Nanobody design review against an SCP2 domain-containing protein

The target was an SCP2 domain-containing protein from Candidatus Lokiarchaeota, possibly a single domain of it.

Target sequence: MSFPKTEVRRGFAGMLWMQMERLNRNDKFKELYKDAKLTILYNLTDQPYGALIIVDKGTINVKHVKNDKETLKNQKVDASMSCRAELFFVLGGGQMSKIRMMGKMLTGKLKIKGAKKMQELQKIMALLG

Starting nanobody, numbered sequentially along the chain: QVKLEESGGGLVQAGGSLRLSCAASGRTLSYFVVGWFRQTPGKERELVAAIDGIDGSTHYADSVKGRFTISRDNAKSTVYLQMNSLKPEDTAVYYCAAIDQEDYRIYWGPGTQVTVSS

Folding the sequences together gives this model.
């Protein structure tokens, strides 16, 4: 008897999944997002794989996505964040002031599309506590 | 929906001063972070100074700290960069940029040349 095949989540997506998968057992998340459809791309520009976060009818999944132009171009998303991996972790750790973050946006080192939908992801993450 | 236009650039001797202005039309800058950037040929734009239109907080690049002052006049929808003790290495095209703090839309001015002679 073999185990069921585990979904492979390369790189950053694996790390995010480890943090986020328990939302599927969080009753508040399930109720608040039972009718939601939200897809967000984290594009780590210097890594072979980024992450696609999919909220669908009270469930969440995190998939890796290959970092190449055609794959990324074909992703239909509500929001995205693109930067080098180091910058992403500095931002996630709260180690950068608002002005410096916006400086990175203005110089093209951080690109955010769909700011309101990205803020919705922050609310989802806050449910983890 | 926002247009930015810089003024105040020009030629100045080392040790001199210039005041750059960034005027906005369309919307007030009170809900924006406004920054001054500079670029020399062959290099990327670098942040020089920025001001948060909501709370007035400021940031300066180390290379200009103590010499440059960013300020605002929200009634005139204008941000200023006072540049004192200018050095030849301050020579660049200076750009005003604004980013809306709600939706992160970015607006750039066309730039103004600052040239500091030795």
């Amino acid at each position: 008897m073999s185990f069921p095949k585990t979904e492979v989540r390369r790189g950053f997506a694996g790390m995010l999944w480890m943090q986020m998968e328990r939302l599927n057992r969080n009753d508040k998340f399930k109720e608040l997002y039972k009718d939601a459809k939200l897809t967000i791309l984290y594009n780590l520009t210097d890594q072979p794989y980024g992450a696609l976060i999919i909220v669908d009818k009270g469930t969440i999944n995190v998939k890796h996505v290959k970092n190449d132009k055609e794959t990324l171009k074909n992703q239909k998303v509500d929001a995205s964040m693109s930067c080098r991996a180091e910058l992403f972790f500095v931002l996630g750790g709260g180690q950068m002031s608002k002005i410096r973050m916006m400086g990175k946006m203005l110089t093209g080192k951080l690109k955010i599309k769909g700011a309101k939908k990205m803020q919705e992801l922050q609310k989802i993450m806050a449910l983890l506590g | 929906q926002v247009k930015l236009e810089e003024s105040g650039g020009g030629l100045v001797q080392a040790g001199g001063s210039l005041r750059l202005s960034c005027a906005a039309s369309g919307r007030t800058l009170s809900y924006f972070v406004v920054g001054w950037f500079r670029q020399t040929p062959g290099k990327e734009r670098e942040l020089v100074a920025a001001i948060d239109g909501i709370d007035g907080s400021t940031h300066y690049a180390d290379s200009v700290k103590g010499r440059f002052t960013i300020s605002r006049d929200n009634a005139k929808s204008t941000v200023y960069l006072q540049m004192n003790s200018l050095k030849p290495e301050d020579t660049a095209v200076y750009y005003c940029a604004a980013i809306d703090q709600e939706d992160y839309r970015i607006y750039w001015g066309p730039g103004t040349q600052v040239t500091v002679s030795s």

All structures and binding effects described here were inferred by computation, not observed in experiments.

The first step was A98L, in the nanobody's CDR3. The starting design could not be placed reliably on the target, so Ala98 had no contacts to assign. Applied to that design, the substitution was predicted to disfavor binding. The leucine variant could not be placed either, which left no structural explanation, and alanine stayed.

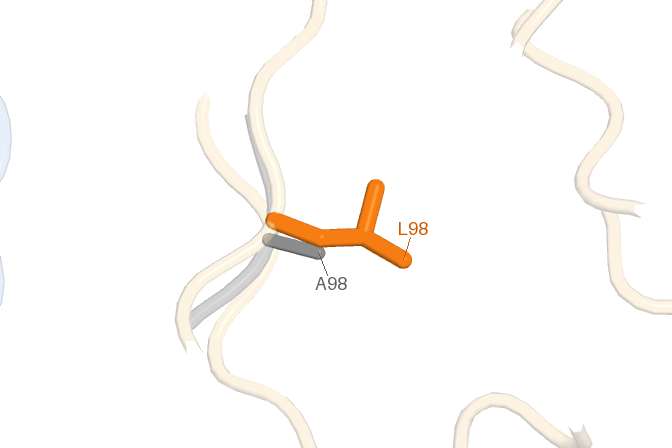
Position of A98L, with no target residue near enough to draw; close-ups show the old side chain in gray, the new one in orange and target residues in blue. Each close-up shows one of several predicted models, with close polar atoms joined by dashes; the text follows the consensus of the predictions, so the two can differ.

The next step, Y31G, removed an aromatic side chain from CDR1 of the starting design, where the contacts of Tyr31 were likewise unknown. The predicted binding outcome was a gain. The nanobody now took up a well-defined position on the target, although Gly31 made no consistent contact itself. The effect was probably indirect: the tyrosine may have been in the way, or glycine may have let the loop adopt a more suitable shape. This variant became the working design.

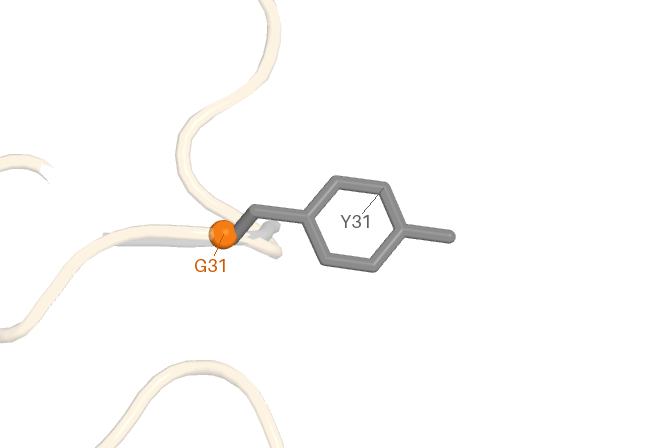
The Y31G site, with no target residue close enough to be shown.

V33I added a carbon to a CDR1 side chain that rested against the target's Met102. Following this substitution, the target was expected to be bound about as well as by the working design. Ile33 kept that contact and also reached the target's Lys98 and Ile99. There was evidently room for a larger hydrophobic group, but the wider contact brought no clear benefit, and valine was retained.

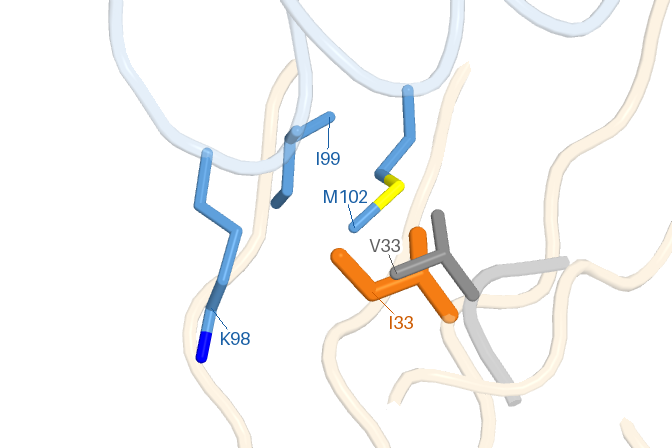
V33I beside the target's Lys98, Ile99 and Met102.

D52K reversed the charge of Asp52 in CDR2, which formed a salt bridge with the target's Lys98. With it, the modelled association seemed to deteriorate sharply. The variant no longer had a dependable binding position. The likely cause was that an attractive pair of charges had become a repulsive one, with a lysine facing a lysine. Asp52 was kept.

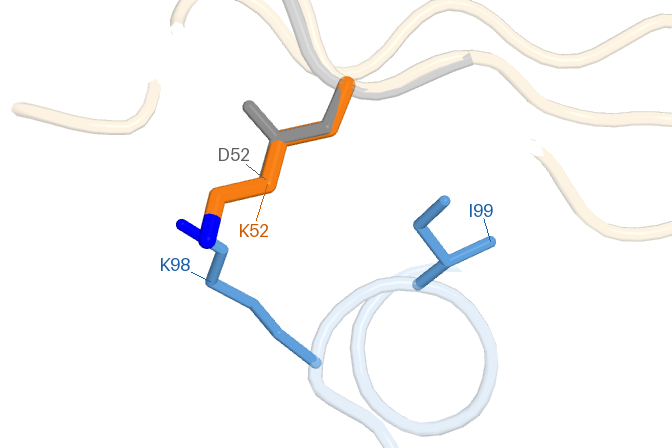
D52K superimposed on the earlier design's pose, with the target's Lys98 and Ile99.

I51L changed the branching of the neighboring CDR2 residue, which only grazed the target's Ile99. Incorporating it was predicted to leave affinity essentially unaltered. Leu51 made no lasting contact with the target, suggesting that the original light touch had contributed little. In nanobodies this side chain usually points into the fold, where a similar hydrophobic residue can often serve. The working design kept Ile51.

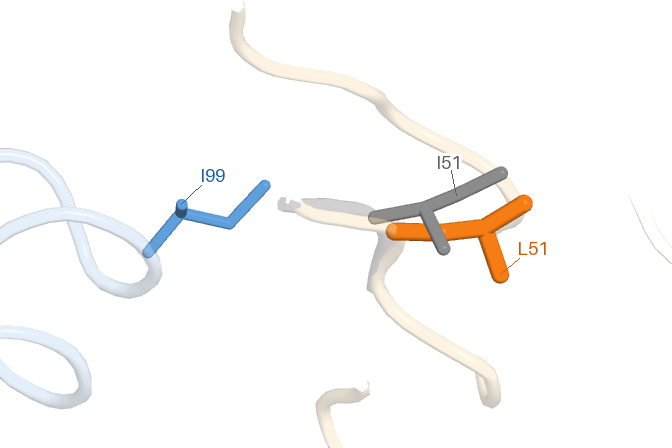
I51L near the target's Ile99.

I99D put an acidic residue in place of the nanobody's own Ile99, a CDR3 side chain lying against the target's Met102, Met105 and Leu106. Applied to the working design, it disfavored binding in the prediction. The variant's placement on the target became uncertain. Those target residues form a nonpolar patch on a helix, and an aspartate there would probably give up its surrounding water without finding a partner for its charge. The isoleucine stayed.

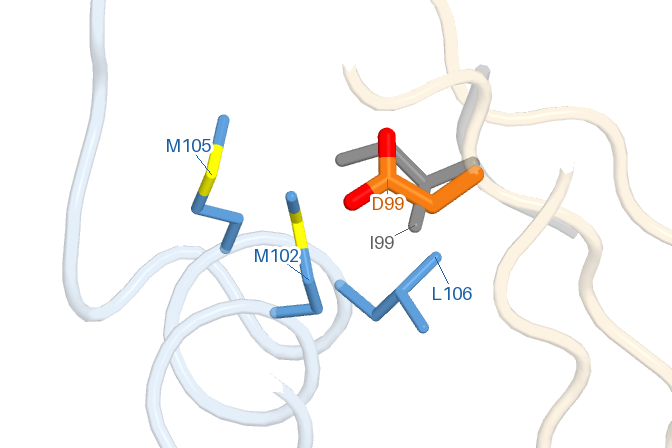
I99D overlaid on the earlier design's pose, alongside the target's Met102, Met105 and Leu106.

Y104Q replaced the ring of Tyr104 in CDR3 with a flexible amide side chain. The tyrosine sat against the target's Met102, Met105, Ile112 and Ala115, bridging helix and strand residues. Compared with the working design, the computed outcome was a heavy loss. No reliable arrangement of the complex remained. Methionine side chains pair well with aromatic faces, and the narrower, more polar glutamine probably could not cover the same hydrophobic surface. Tyr104 was retained.

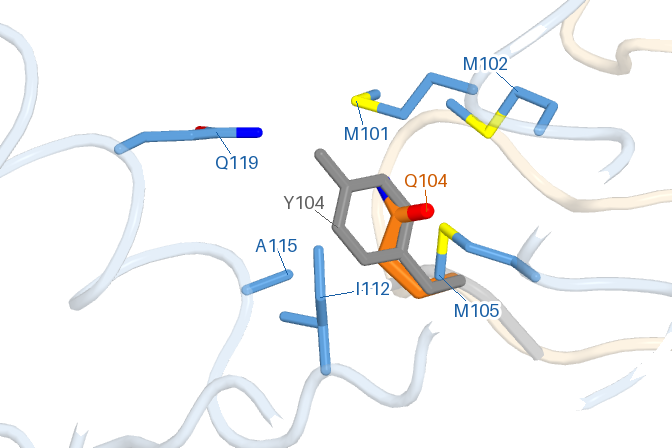
Y104Q placed on the earlier design's pose, among the target's Met101, Met102, Met105, Ile112, Ala115 and Gln119.

D103I made the adjacent CDR3 position hydrophobic. Asp103 had only marginal contact with the target's Ala115. After the substitution, the target was predicted to be bound far worse than by the working design. The nanobody could no longer be positioned with confidence, which so slight an original contact did not explain. One possibility was that aspartate helped shape the loop that presents Tyr104, and that a β-branched, nonpolar residue disturbed it. The substitution was dropped.

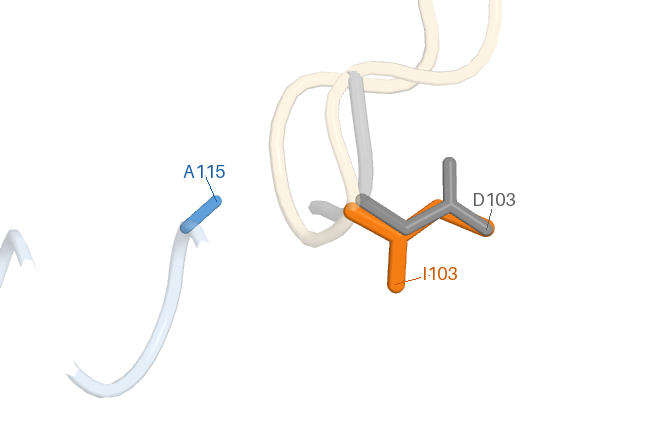
D103I next to the target's Ala115.

A50G removed the methyl group of Ala50 in CDR2, a residue that just brushed the target's Ile99. With this substitution, the computed association seemed to improve greatly. Gly50 still touched the target's Ile99 only lightly, but the nanobody's Val33 now leaned on that residue as well. Removing the methyl may have let the target helix settle more snugly against the nanobody. The added contact was unlikely to be the whole reason, since V33I had reached the same residue without benefit. A50G joined Y31G in the working design.

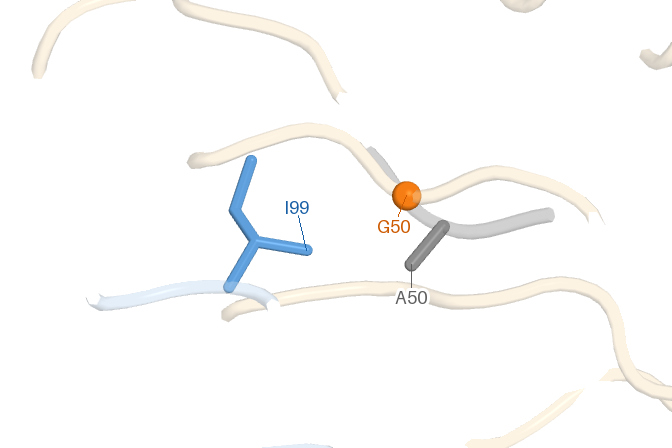
A50G and the target's Ile99.

Y104N introduced a short amide at the nanobody's Tyr104, which still lay against the target's Met102, Met105, Ile112 and Ala115. Incorporating it was predicted to reduce affinity severely. As with glutamine, the complex lost its well-defined arrangement, even with Gly50 present. The two results suggested that a smaller polar side chain could not stand in for the ring on this nonpolar surface. The working design was unchanged.

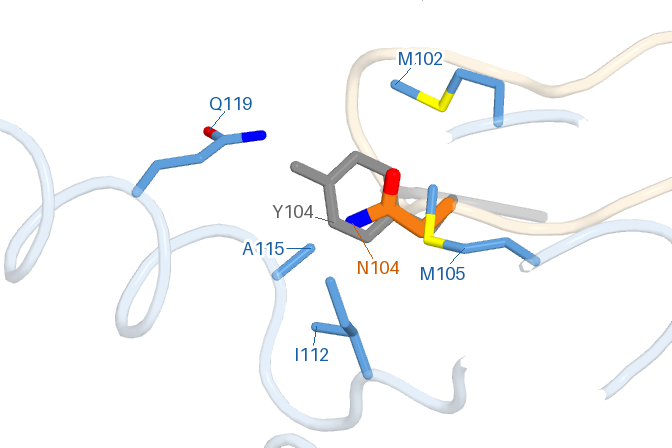
Y104N mapped onto the earlier design's pose, with the target's Met102, Met105, Ile112, Ala115 and Gln119.

Y104W offered a larger ring to the same group of target residues that Tyr104 covered. Applied to the working design, it was computed to disfavor binding. The complex stayed well defined, and Trp104 kept the target's Met105, Ile112 and Ala115, but it left Met102 and reached Met118 and Gln119. The nanobody's framework residue Phe37 also gained contact with the target's Gly103. An aromatic ring thus seemed enough to hold the arrangement, though the bulkier indole apparently fitted less well despite its wider reach. Tyrosine stayed.

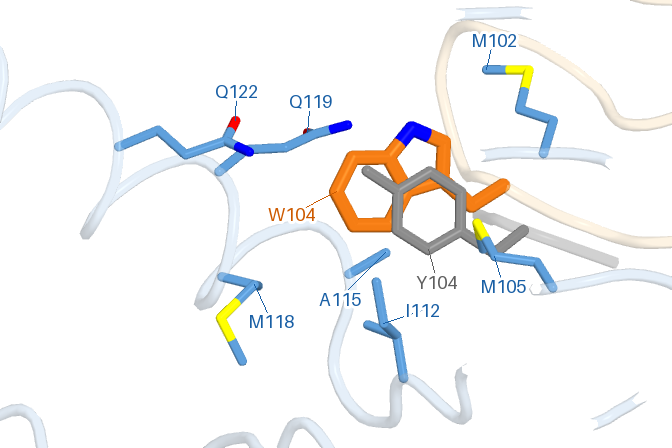
Y104W surrounded by the target's Met102, Met105, Ile112, Ala115, Met118, Gln119 and Gln122.

I106M exchanged a branched CDR3 side chain for a longer, unbranched one. The nanobody's Ile106 was in contact with the target's Leu106. Measured against the working design, the predicted binding outcome was a gain. Met106 kept the same partner, and the nanobody's Phe37 came into contact with the target's Gly103. The flexible methionine may have molded better around the leucine and let the framework sit closer. The Phe37 contact was no guarantee of improvement, however, as it had also appeared with Y104W. I106M was carried forward with the two glycines.

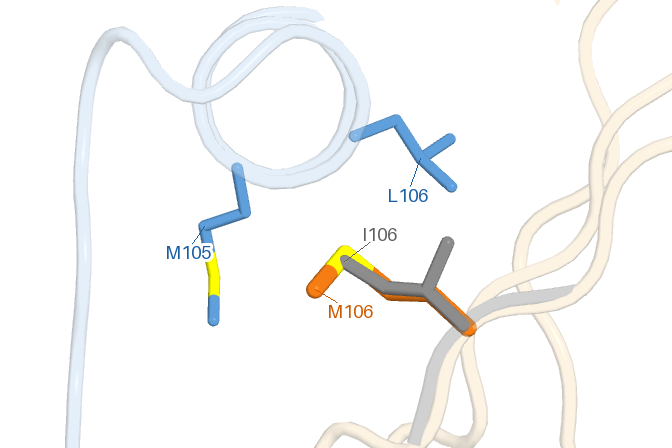
I106M with the target's Met105 and Leu106.

D103T placed a small, neutral, polar residue at the nanobody's Asp103, which remained at the fringe of the interface near the target's Ala115. Following it, the target was expected to be bound worse than by the working design. The complex could still be placed, but Thr103 had no persistent target contact. Threonine and isoleucine both lack the charge and both branch close to the backbone, so either feature might have unsettled the loop; the contacts did not show which. Asp103 was kept.

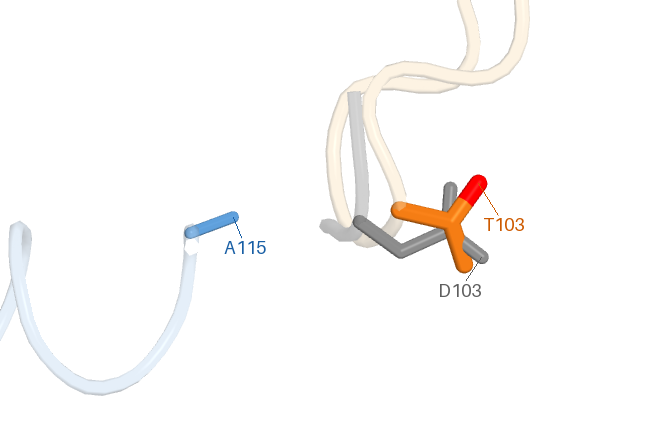
D103T near the target's Ala115.

V33I was then tried in the updated working design, where Val33 contacted both Ile99 and Met102 of the target. With it, the modelled association seemed to hold. Ile33 kept those partners and added the target's Lys98. As before, the extra carbon appeared to be accommodated without supplying anything the interface needed, and valine remained.

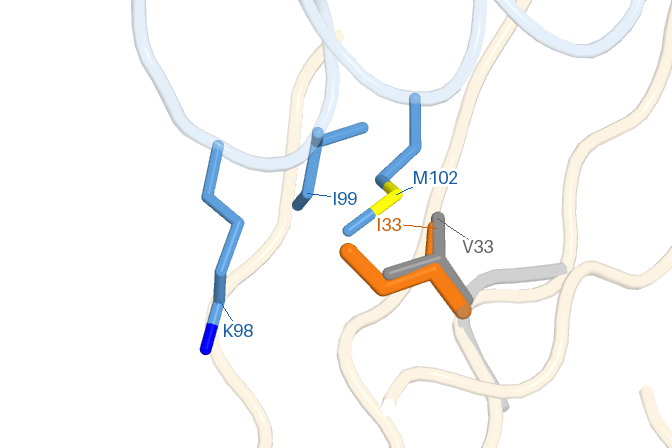
V33I in the updated design, with the target's Lys98, Ile99 and Met102.

Y104F removed only the hydroxyl from the nanobody's Tyr104, whose partners on the target were still Met102, Met105, Ile112 and Ala115. Incorporating it was predicted to reduce affinity. Phe104 kept all of those contacts, but a backbone hydrogen bond between the nanobody's Glu102 and the target's Gln119 disappeared. The ring therefore seemed to provide the hydrophobic fit, while the hydroxyl may have helped align this part of CDR3. Tyr104 was retained.

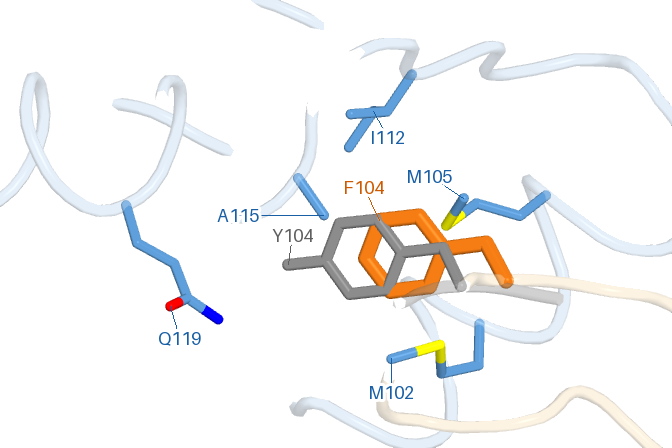
Y104F among the target's Met102, Met105, Ile112, Ala115 and Gln119.

The best design overall carried Y31G, A50G and I106M. It was predicted to bind far better than the starting nanobody, and its interface was modelled with confidence.

Final sequence: QVKLEESGGGLVQAGGSLRLSCAASGRTLSGFVVGWFRQTPGKERELVAGIDGIDGSTHYADSVKGRFTISRDNAKSTVYLQMNSLKPEDTAVYYCAAIDQEDYRMYWGPGTQVTVSS

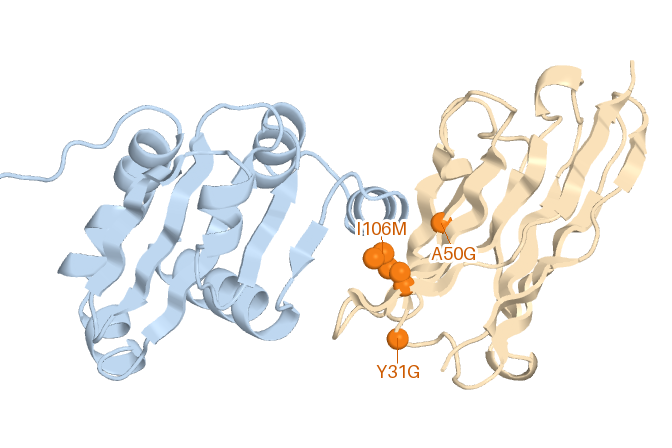
The whole final complex, with the target in pale blue, the nanobody in pale orange and the side chains that differ from the start as orange spheres.

For this target, the predictions favored hydrophobic coverage of the helical face bearing Ile99, Met102, Met105 and Leu106, extending to Ile112 and Ala115. On the nanobody, CDR3 carried much of this, with tyrosine at 104 preferred over every alternative tried, a nonpolar isoleucine at 99, and methionine ahead of isoleucine at 106. In CDR1, valine and isoleucine served about equally at 33. The nanobody's Phe37, Ala97 and Trp108 also met the target's Leu106, and its His59 lay against the target's Ile99 and Arg100, although these positions were never varied.

Around that patch, the predictions favored keeping the nanobody's acidic Asp52 opposite the target's Lys98. The final model also showed polar links from the nanobody's Gln101, Glu44 and Glu102 to the target's Lys98, Lys109 and Gln119, respectively, none tested by substitution. Glycine was favored at nanobody positions 31 and 50, and aspartate at 103, even though these residues made little or no direct contact. The changes to avoid in the nanobody, by these predictions, were a positive charge at 52, an acid at 99, amides or other rings at 104, β-branched residues at 103 and, on the weaker evidence of the unplaced starting design, leucine at 98.